Reading the interface between a minibinder and ComN

The starting design is a 69-residue minibinder that lays two helices against a mostly helical surface of ComN, a post-transcriptional regulator from Bacillus subtilis. Every structure and binding effect described here is computed, not measured.

Target sequence: MEKHPADLYKDHVRPFLYSKLEEFKILGYDDVELESLWSYLTDKKWKKKTELSIYELASDILSVKIGEFMNYATVESFKTSNWLGSEEGQEALEELLR

Starting design: SDEEIEEILEDLLGLFDVLEREARALGRVAKRRFPGGDDEAIEAKVMRPYERNSGPVARMIADFLRAVQ

A model of the two together, with the target as the first chain:
Amino acid sequence: MEKHPADLYKDHVRPFLYSKLEEFKILGYDDVELESLWSYLTDKKWKKKTELSIYELASDILSVKIGEFMNYATVESFKTSNWLGSEEGQEALEELLR
Amino acid sequence: SDEEIEEILEDLLGLFDVLEREARALGRVAKRRFPGGDDEAIEAKVMRPYERNSGPVARMIADFLRAVQ
């Protein structure tokens, strides 16, 4: 099952998600998908949560740190592209980690 | 109970403090990332998410108050 309890409230907190994407755009990250942000929240931030209040959802979304999200998103992008197994991917990862 | 309602309402009102804190944090990160930029222009841009979120927070509070009467 790929559903998360927070999915019931996704439409209620959607304005906060779009606003967070605008924050990313201000910092120069303008190709972030809303679904990637939501997956970060449900897969990492809320992974073990079975009950979430609307306050916790809003507070957590508003508090997402760009650095932590971008680290998550970058690693997930490399995993899904199988790019980390390539020479180019390993070289780029080393440059990023410097 | 009235005590539980007050507690939830205080949490919801606390979201405005979260908005202000995150706007300040965004401003610091943006200035560091764009050091040659116009600081006043950067500040104006980082306030847009704050302004955009205040309406939805107010609506959440209104919806909660309606639900508990």

The binder's first helix runs from target Tyr55 past Leu62 and Lys65 to Leu27 and Tyr29. Its second helix crosses target Ile26, Glu22, Ser19 and Phe16. In this ranked series, each mutant is built on and compared with the best design so far, called the incumbent.

Is complex formation predicted to be favoured or disfavoured by changing binder glutamate 22 to proline? Strongly disfavoured. The glutamate rests against target Leu62 and Ser63 and forms a salt bridge with Lys65, whereas the mutant cannot be placed reliably. Proline removes the charge and may also distort the first helix.

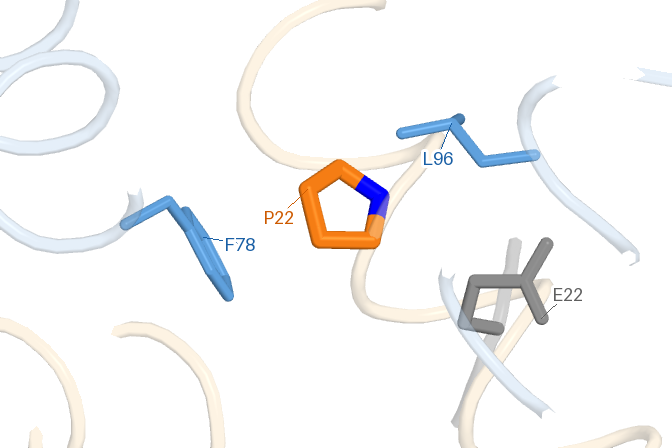
Binder glutamate 22 (gray) to proline (orange), with target Phe78 and Leu96 in blue and the old binder overlaid on the new pose. The close-ups each come from a single predicted structure, whose polar contacts are dashed; the text goes by what most predictions agree on, which may be fewer bonds.

Does changing binder arginine 48 to histidine improve modelled binding? No, it is about the same, and the incumbent stays. The salt bridge to target Glu22 disappears and some packing on target Ile26 and Leu27 is lost. New polar contacts, including those from binder Arg52 to target Ser19 and Glu23, may compensate.

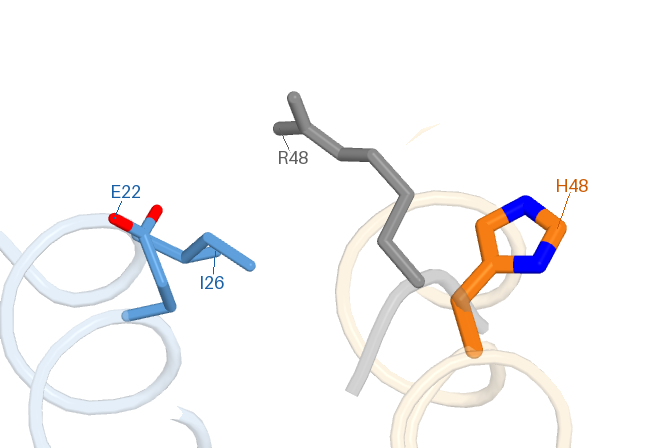
Binder arginine 48 to histidine, with target Glu22 and Ile26.

In which direction does changing binder arginine 21 to glutamate push predicted binding? Sharply downward. The arginine only grazes target Ser63, so its contacts do not explain why the mutant lacks a dependable pose. Reversing a charge near an acidic part of the target is one possible cause.

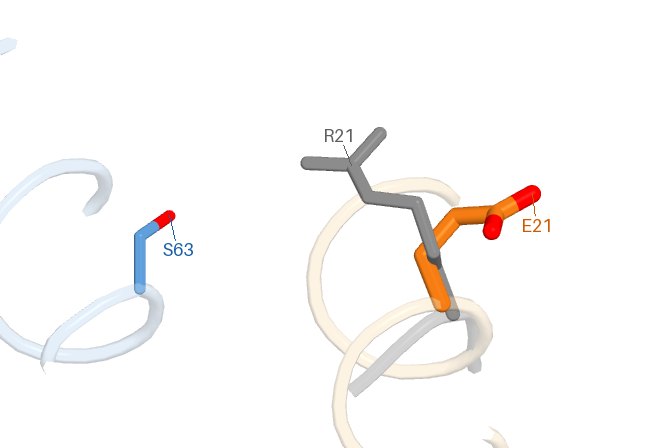
Binder arginine 21 to glutamate, with target Ser63.

Does the binder retain less predicted affinity after changing arginine 33 to isoleucine? Yes, it retains less. The arginine lies against target Leu27 and Tyr29, hydrogen bonding to the Leu27 backbone and to Tyr29. An isoleucine side chain cannot make such bonds, which may be why the mutant's placement is uncertain.

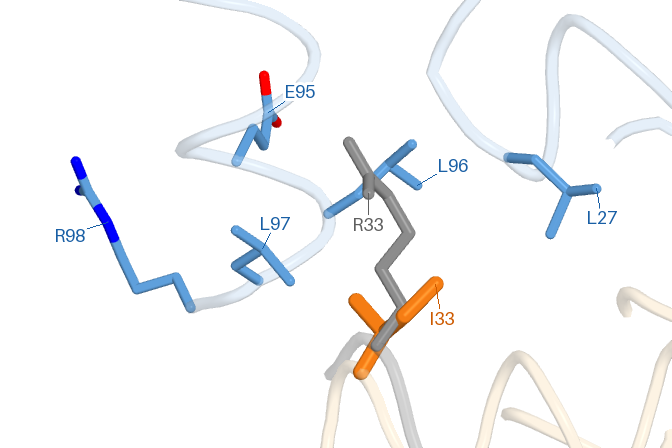
Binder arginine 33 to isoleucine, with target Leu27 and Glu95 through Arg98, the old binder overlaid on the new pose.

Is changing binder proline 56 to alanine expected to increase affinity? Yes, a large increase is expected, and this mutant becomes the incumbent. Both residues touch target Pro15 and Phe16, but binder Pro49 now also reaches target Ser19 and Glu22, and binder Arg52 hydrogen bonds to that serine. Alanine restores a backbone hydrogen bond donor, probably letting the second helix form and settle more regularly.

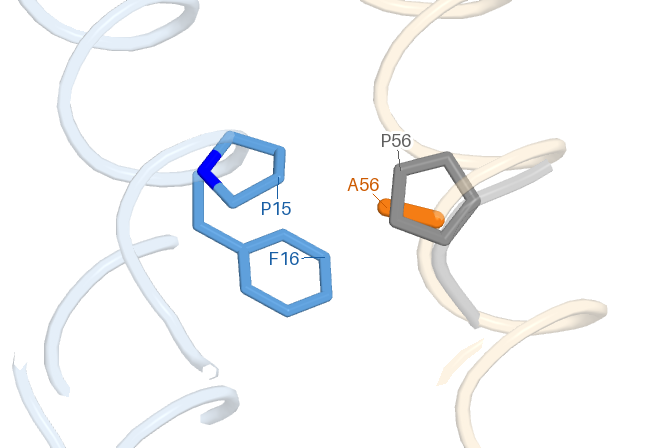
Binder proline 56 to alanine, with target Pro15 and Phe16.

Is the mutant combining binder aspartate 11 to proline and proline 49 to valine predicted to be the better binder? Yes, predicted better, and both substitutions are carried forward. Position 11 still meets target Tyr55, while the valine keeps target Glu22 and Glu23 but gives up Ser19 and Ile26. Contacts are also lost elsewhere, so they do not explain the gain. Removing another proline from the second helix may help, but neither substitution is tested alone.

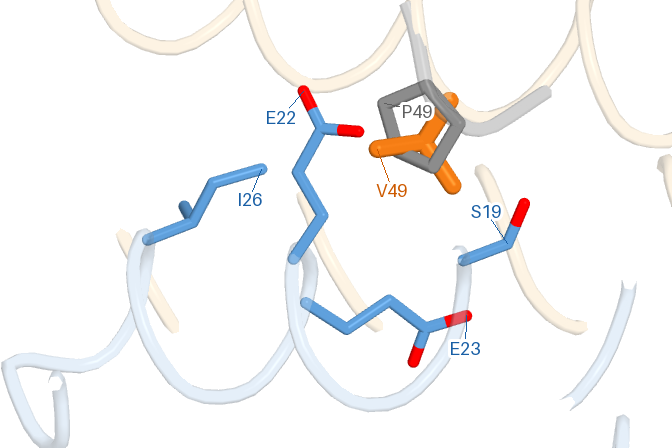
Binder proline 49 to valine, with target Ser19, Glu22, Glu23 and Ile26.

Is modelled complex formation favoured or disfavoured by changing binder lysine 45 to methionine and valine 49 to asparagine? Disfavoured. Methionine touches target Ile26 as lysine does, but asparagine only brushes the target glutamates that valine rests against. Packing on target Leu27, Leu62 and Ser63 also thins. A looser fit at position 49 is a plausible cause, though either substitution could contribute.

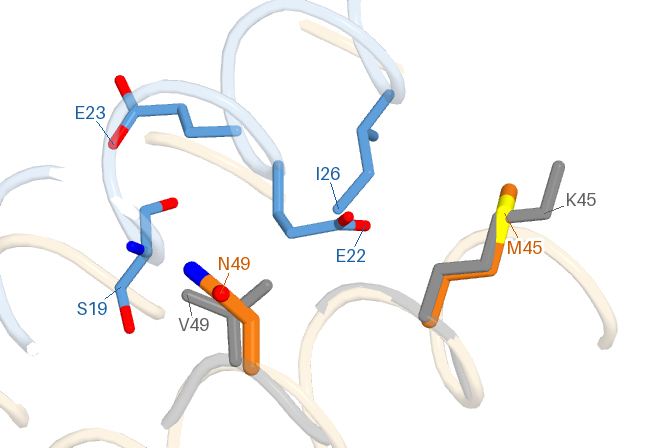
Binder valine 49 to asparagine and lysine 45 to methionine, with target Ser19, Glu22, Glu23 and Ile26.

Does changing binder methionine 60 to leucine represent a predicted improvement? No, computed binding is about level, and methionine stays. Leucine keeps the contacts with target Phe16 and Ile54 and adds His12. This patch seems to accept either hydrophobic side chain.

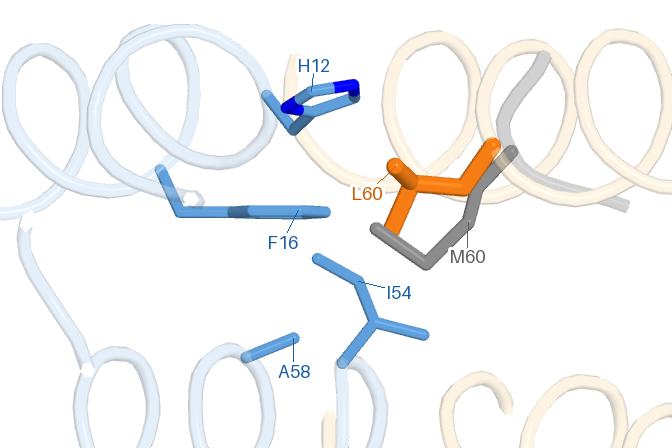
Binder methionine 60 to leucine, with target His12, Phe16, Ile54 and Ala58.

In which direction does changing binder leucine 26 to tyrosine push computed binding? Far downward. Tyrosine keeps target Glu23 and Leu27, adds Ile26 and hydrogen bonds to the Glu23 backbone. However, binder Glu22 loses target Leu62, and binder Val49 loses target Glu22. The larger ring may gain its own contacts by unseating its neighbours.

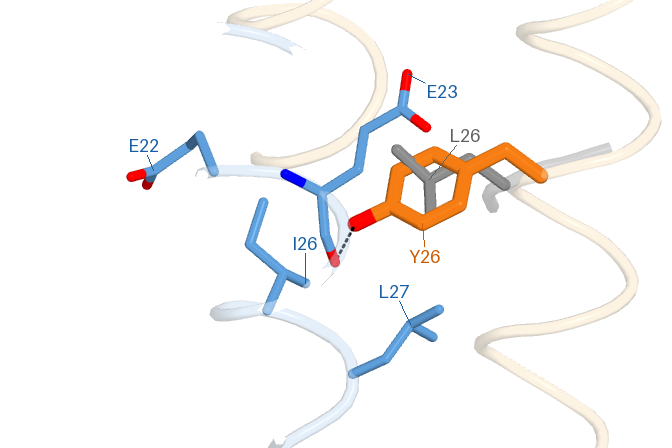
Binder leucine 26 to tyrosine, with target Glu22, Glu23, Ile26 and Leu27.

Does changing binder glutamate 22 to leucine leave less predicted affinity than the incumbent has? Yes, much less, and no trustworthy pose emerges. Leucine suits a helix, yet fares poorly just as proline does. Their shared inability to pair with target Lys65 suggests that the negative charge matters.

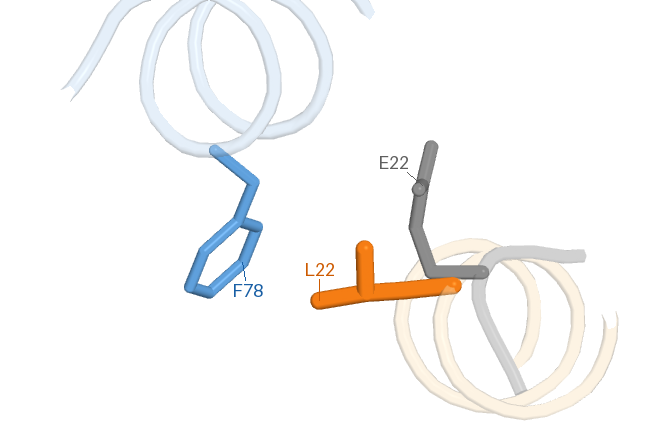
Binder glutamate 22 to leucine, with target Phe78, the old binder overlaid on the new pose.

Is changing binder proline 11 to isoleucine together with asparagine 53 to isoleucine expected to increase affinity? No, a large decrease is expected. In the incumbent, the proline touches target Tyr55, while the asparagine hydrogen bonds to target Ser19 and meets Leu62. The mutant has no convincing placement. Losing that hydrogen bond is a reasonable explanation, but the two substitutions cannot be separated.

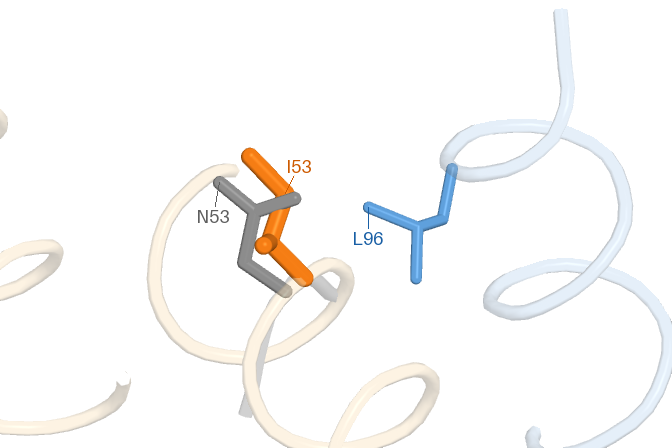
Binder asparagine 53 to isoleucine, with target Leu96, the old binder overlaid on the new pose.

Is changing binder leucine 19 to alanine predicted to give the better binder? Yes, slightly better, and this mutant becomes the incumbent. Leucine presses against target Leu62, which alanine scarcely reaches. Reduced contact does not itself explain a gain, though the smaller side chain may ease crowding.

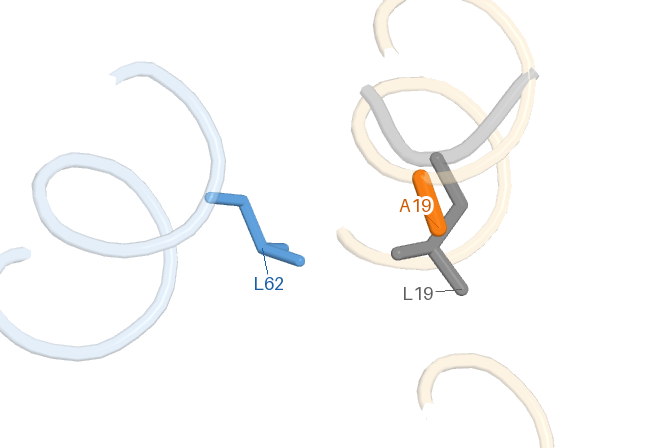
Binder leucine 19 to alanine, with target Leu62.

Is complex formation predicted to be favoured or disfavoured by changing binder valine 18 to serine and asparagine 53 to leucine? Strongly disfavoured, with the docking left uncertain. Serine replaces a nonpolar contact on target Leu62, and leucine cannot supply the hydrogen bond to target Ser19. Both mutants lacking binder Asn53 fare badly, which suggests a role for it, although each carries a second substitution.

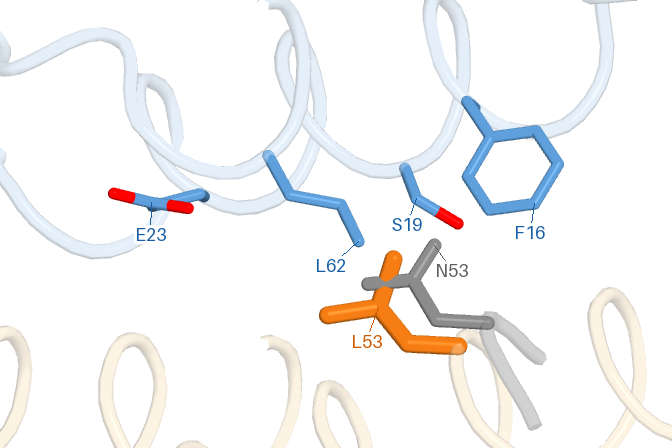
Binder asparagine 53 to leucine, with target Phe16, Ser19, Glu23 and Leu62.

Does changing binder proline 35 to alanine and glycine 37 to alanine improve modelled binding? No, it is essentially unchanged, and neither is kept. These loop positions make no lasting target contact before or after. Binder Arg33 loses its hydrogen bond to target Tyr29 at no evident cost.

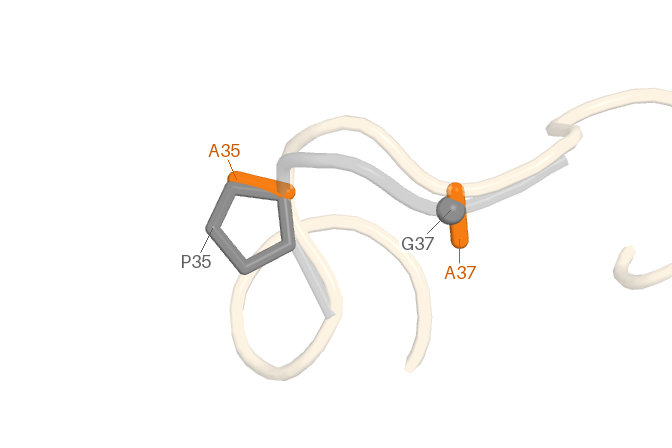
Binder proline 35 to alanine and glycine 37 to alanine, with no target residue near enough to draw.

In which direction does changing binder proline 11 to glutamine and phenylalanine 34 to asparagine push predicted binding? Nowhere appreciable, so the incumbent stands. Glutamine still meets target Tyr55, though binder Leu12 no longer does. Position 34 lets go of target Leu27, while binder Arg52 gains target Ser19. The loop phenylalanine appears dispensable, at least in this pairing.

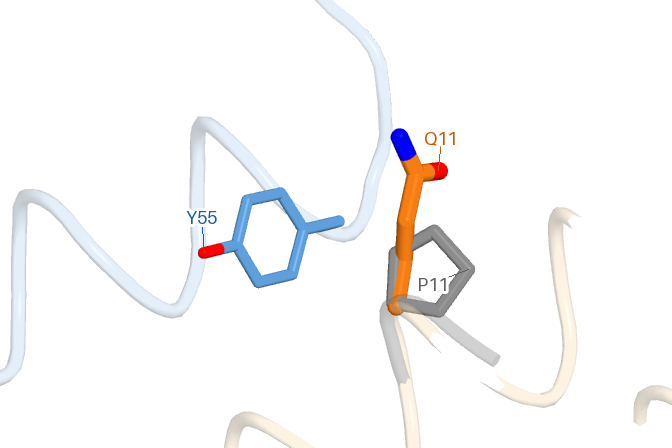
Binder proline 11 to glutamine, with target Tyr55.

Does the binder retain less computed affinity after changing valine 18 to phenylalanine? Yes, far less. Valine fits against target Leu62, while the mutant finds no reliable seat. The aromatic ring is probably too bulky. The earlier serine mutant, though not a clean test, is also consistent with a need for a compact nonpolar residue.

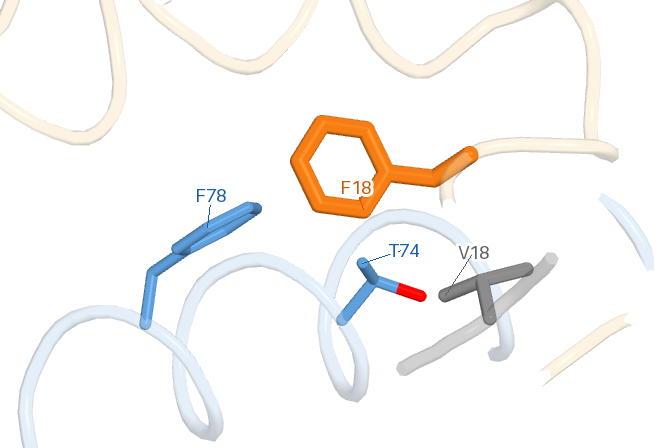
Binder valine 18 to phenylalanine, with target Thr74 and Phe78, the old binder overlaid on the new pose.

Is changing binder arginine 33 to methionine and lysine 45 to tyrosine expected to increase affinity? No, a large decrease is expected, and the resulting pose is doubtful. Methionine, like isoleucine, cannot reproduce the arginine's hydrogen bonds to target Leu27 and Tyr29. Tyrosine may also fit poorly where lysine lies against target Ile26, so the cause could be shared.

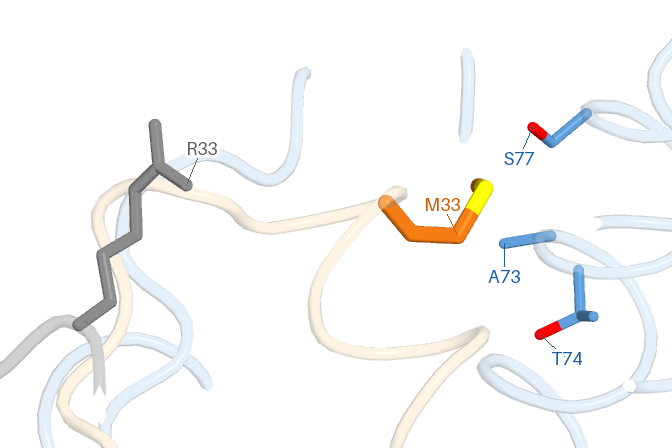
Binder arginine 33 to methionine, with target Ala73, Thr74 and Ser77, the old binder overlaid on the new pose.

Is changing binder leucine 26 to arginine predicted to give the better binder? No, it is predicted to be far worse. Leucine nestles against target Glu23 and Leu27, and the mutant has no well-defined position. Although arginine could in principle pair with the glutamate, this result and the tyrosine result suggest a space suited to a medium-sized aliphatic side chain.

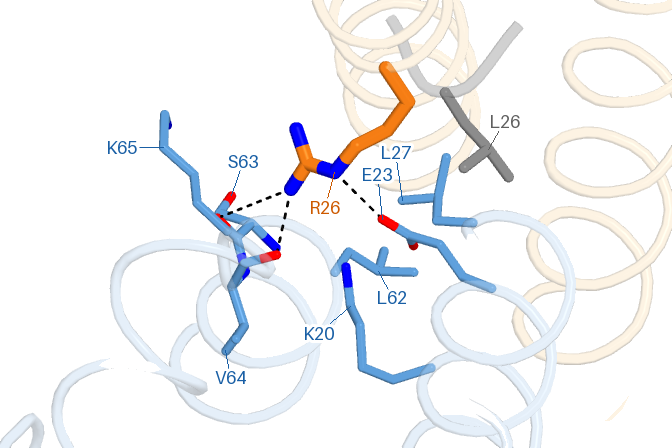
Binder leucine 26 to arginine, with target residues including Glu23, Leu27, Leu62 and Lys65.

The best design overall carries aspartate 11 to proline, leucine 19 to alanine, proline 49 to valine and proline 56 to alanine. Its predicted binding is far better than the starting design's, and its interface is modelled with confidence.

Final design: SDEEIEEILEPLLGLFDVAEREARALGRVAKRRFPGGDDEAIEAKVMRVYERNSGAVARMIADFLRAVQ

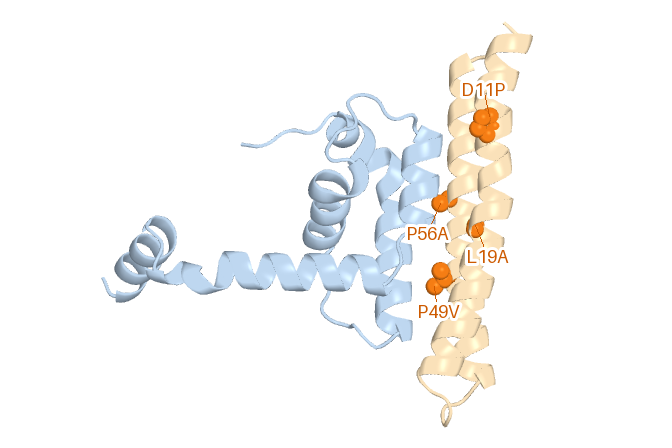
The whole final complex, with the target pale blue, the binder pale orange and side chains that differ from the start as orange spheres.

Against ComN, the predictions favour a first helix with modestly sized nonpolar side chains, Val18 on target Leu62 and Leu26 on target Glu23 and Leu27. They also favour an acid at binder position 22 for target Lys65, a hydrogen-bonding arginine at binder position 33 for target Leu27 and Tyr29, and arginine over glutamate at binder position 21. Binder Leu15 covers target Tyr55, Ala58 and Ser59, but is never varied.

On the second helix, the predictions clearly favour alanine over proline at position 56 and accept methionine or leucine at 60, both facing target Phe16. With support only from paired substitutions, they favour valine at binder position 49 and asparagine at 53, the latter bonding to target Ser19. They argue against proline in this helix's contact stretch, extra bulk at binder positions 18 and 26, and nonpolar replacements at 22, 33 and probably 53. Throughout, they appear to reward a side chain that fits its place more than one that simply touches more of the target.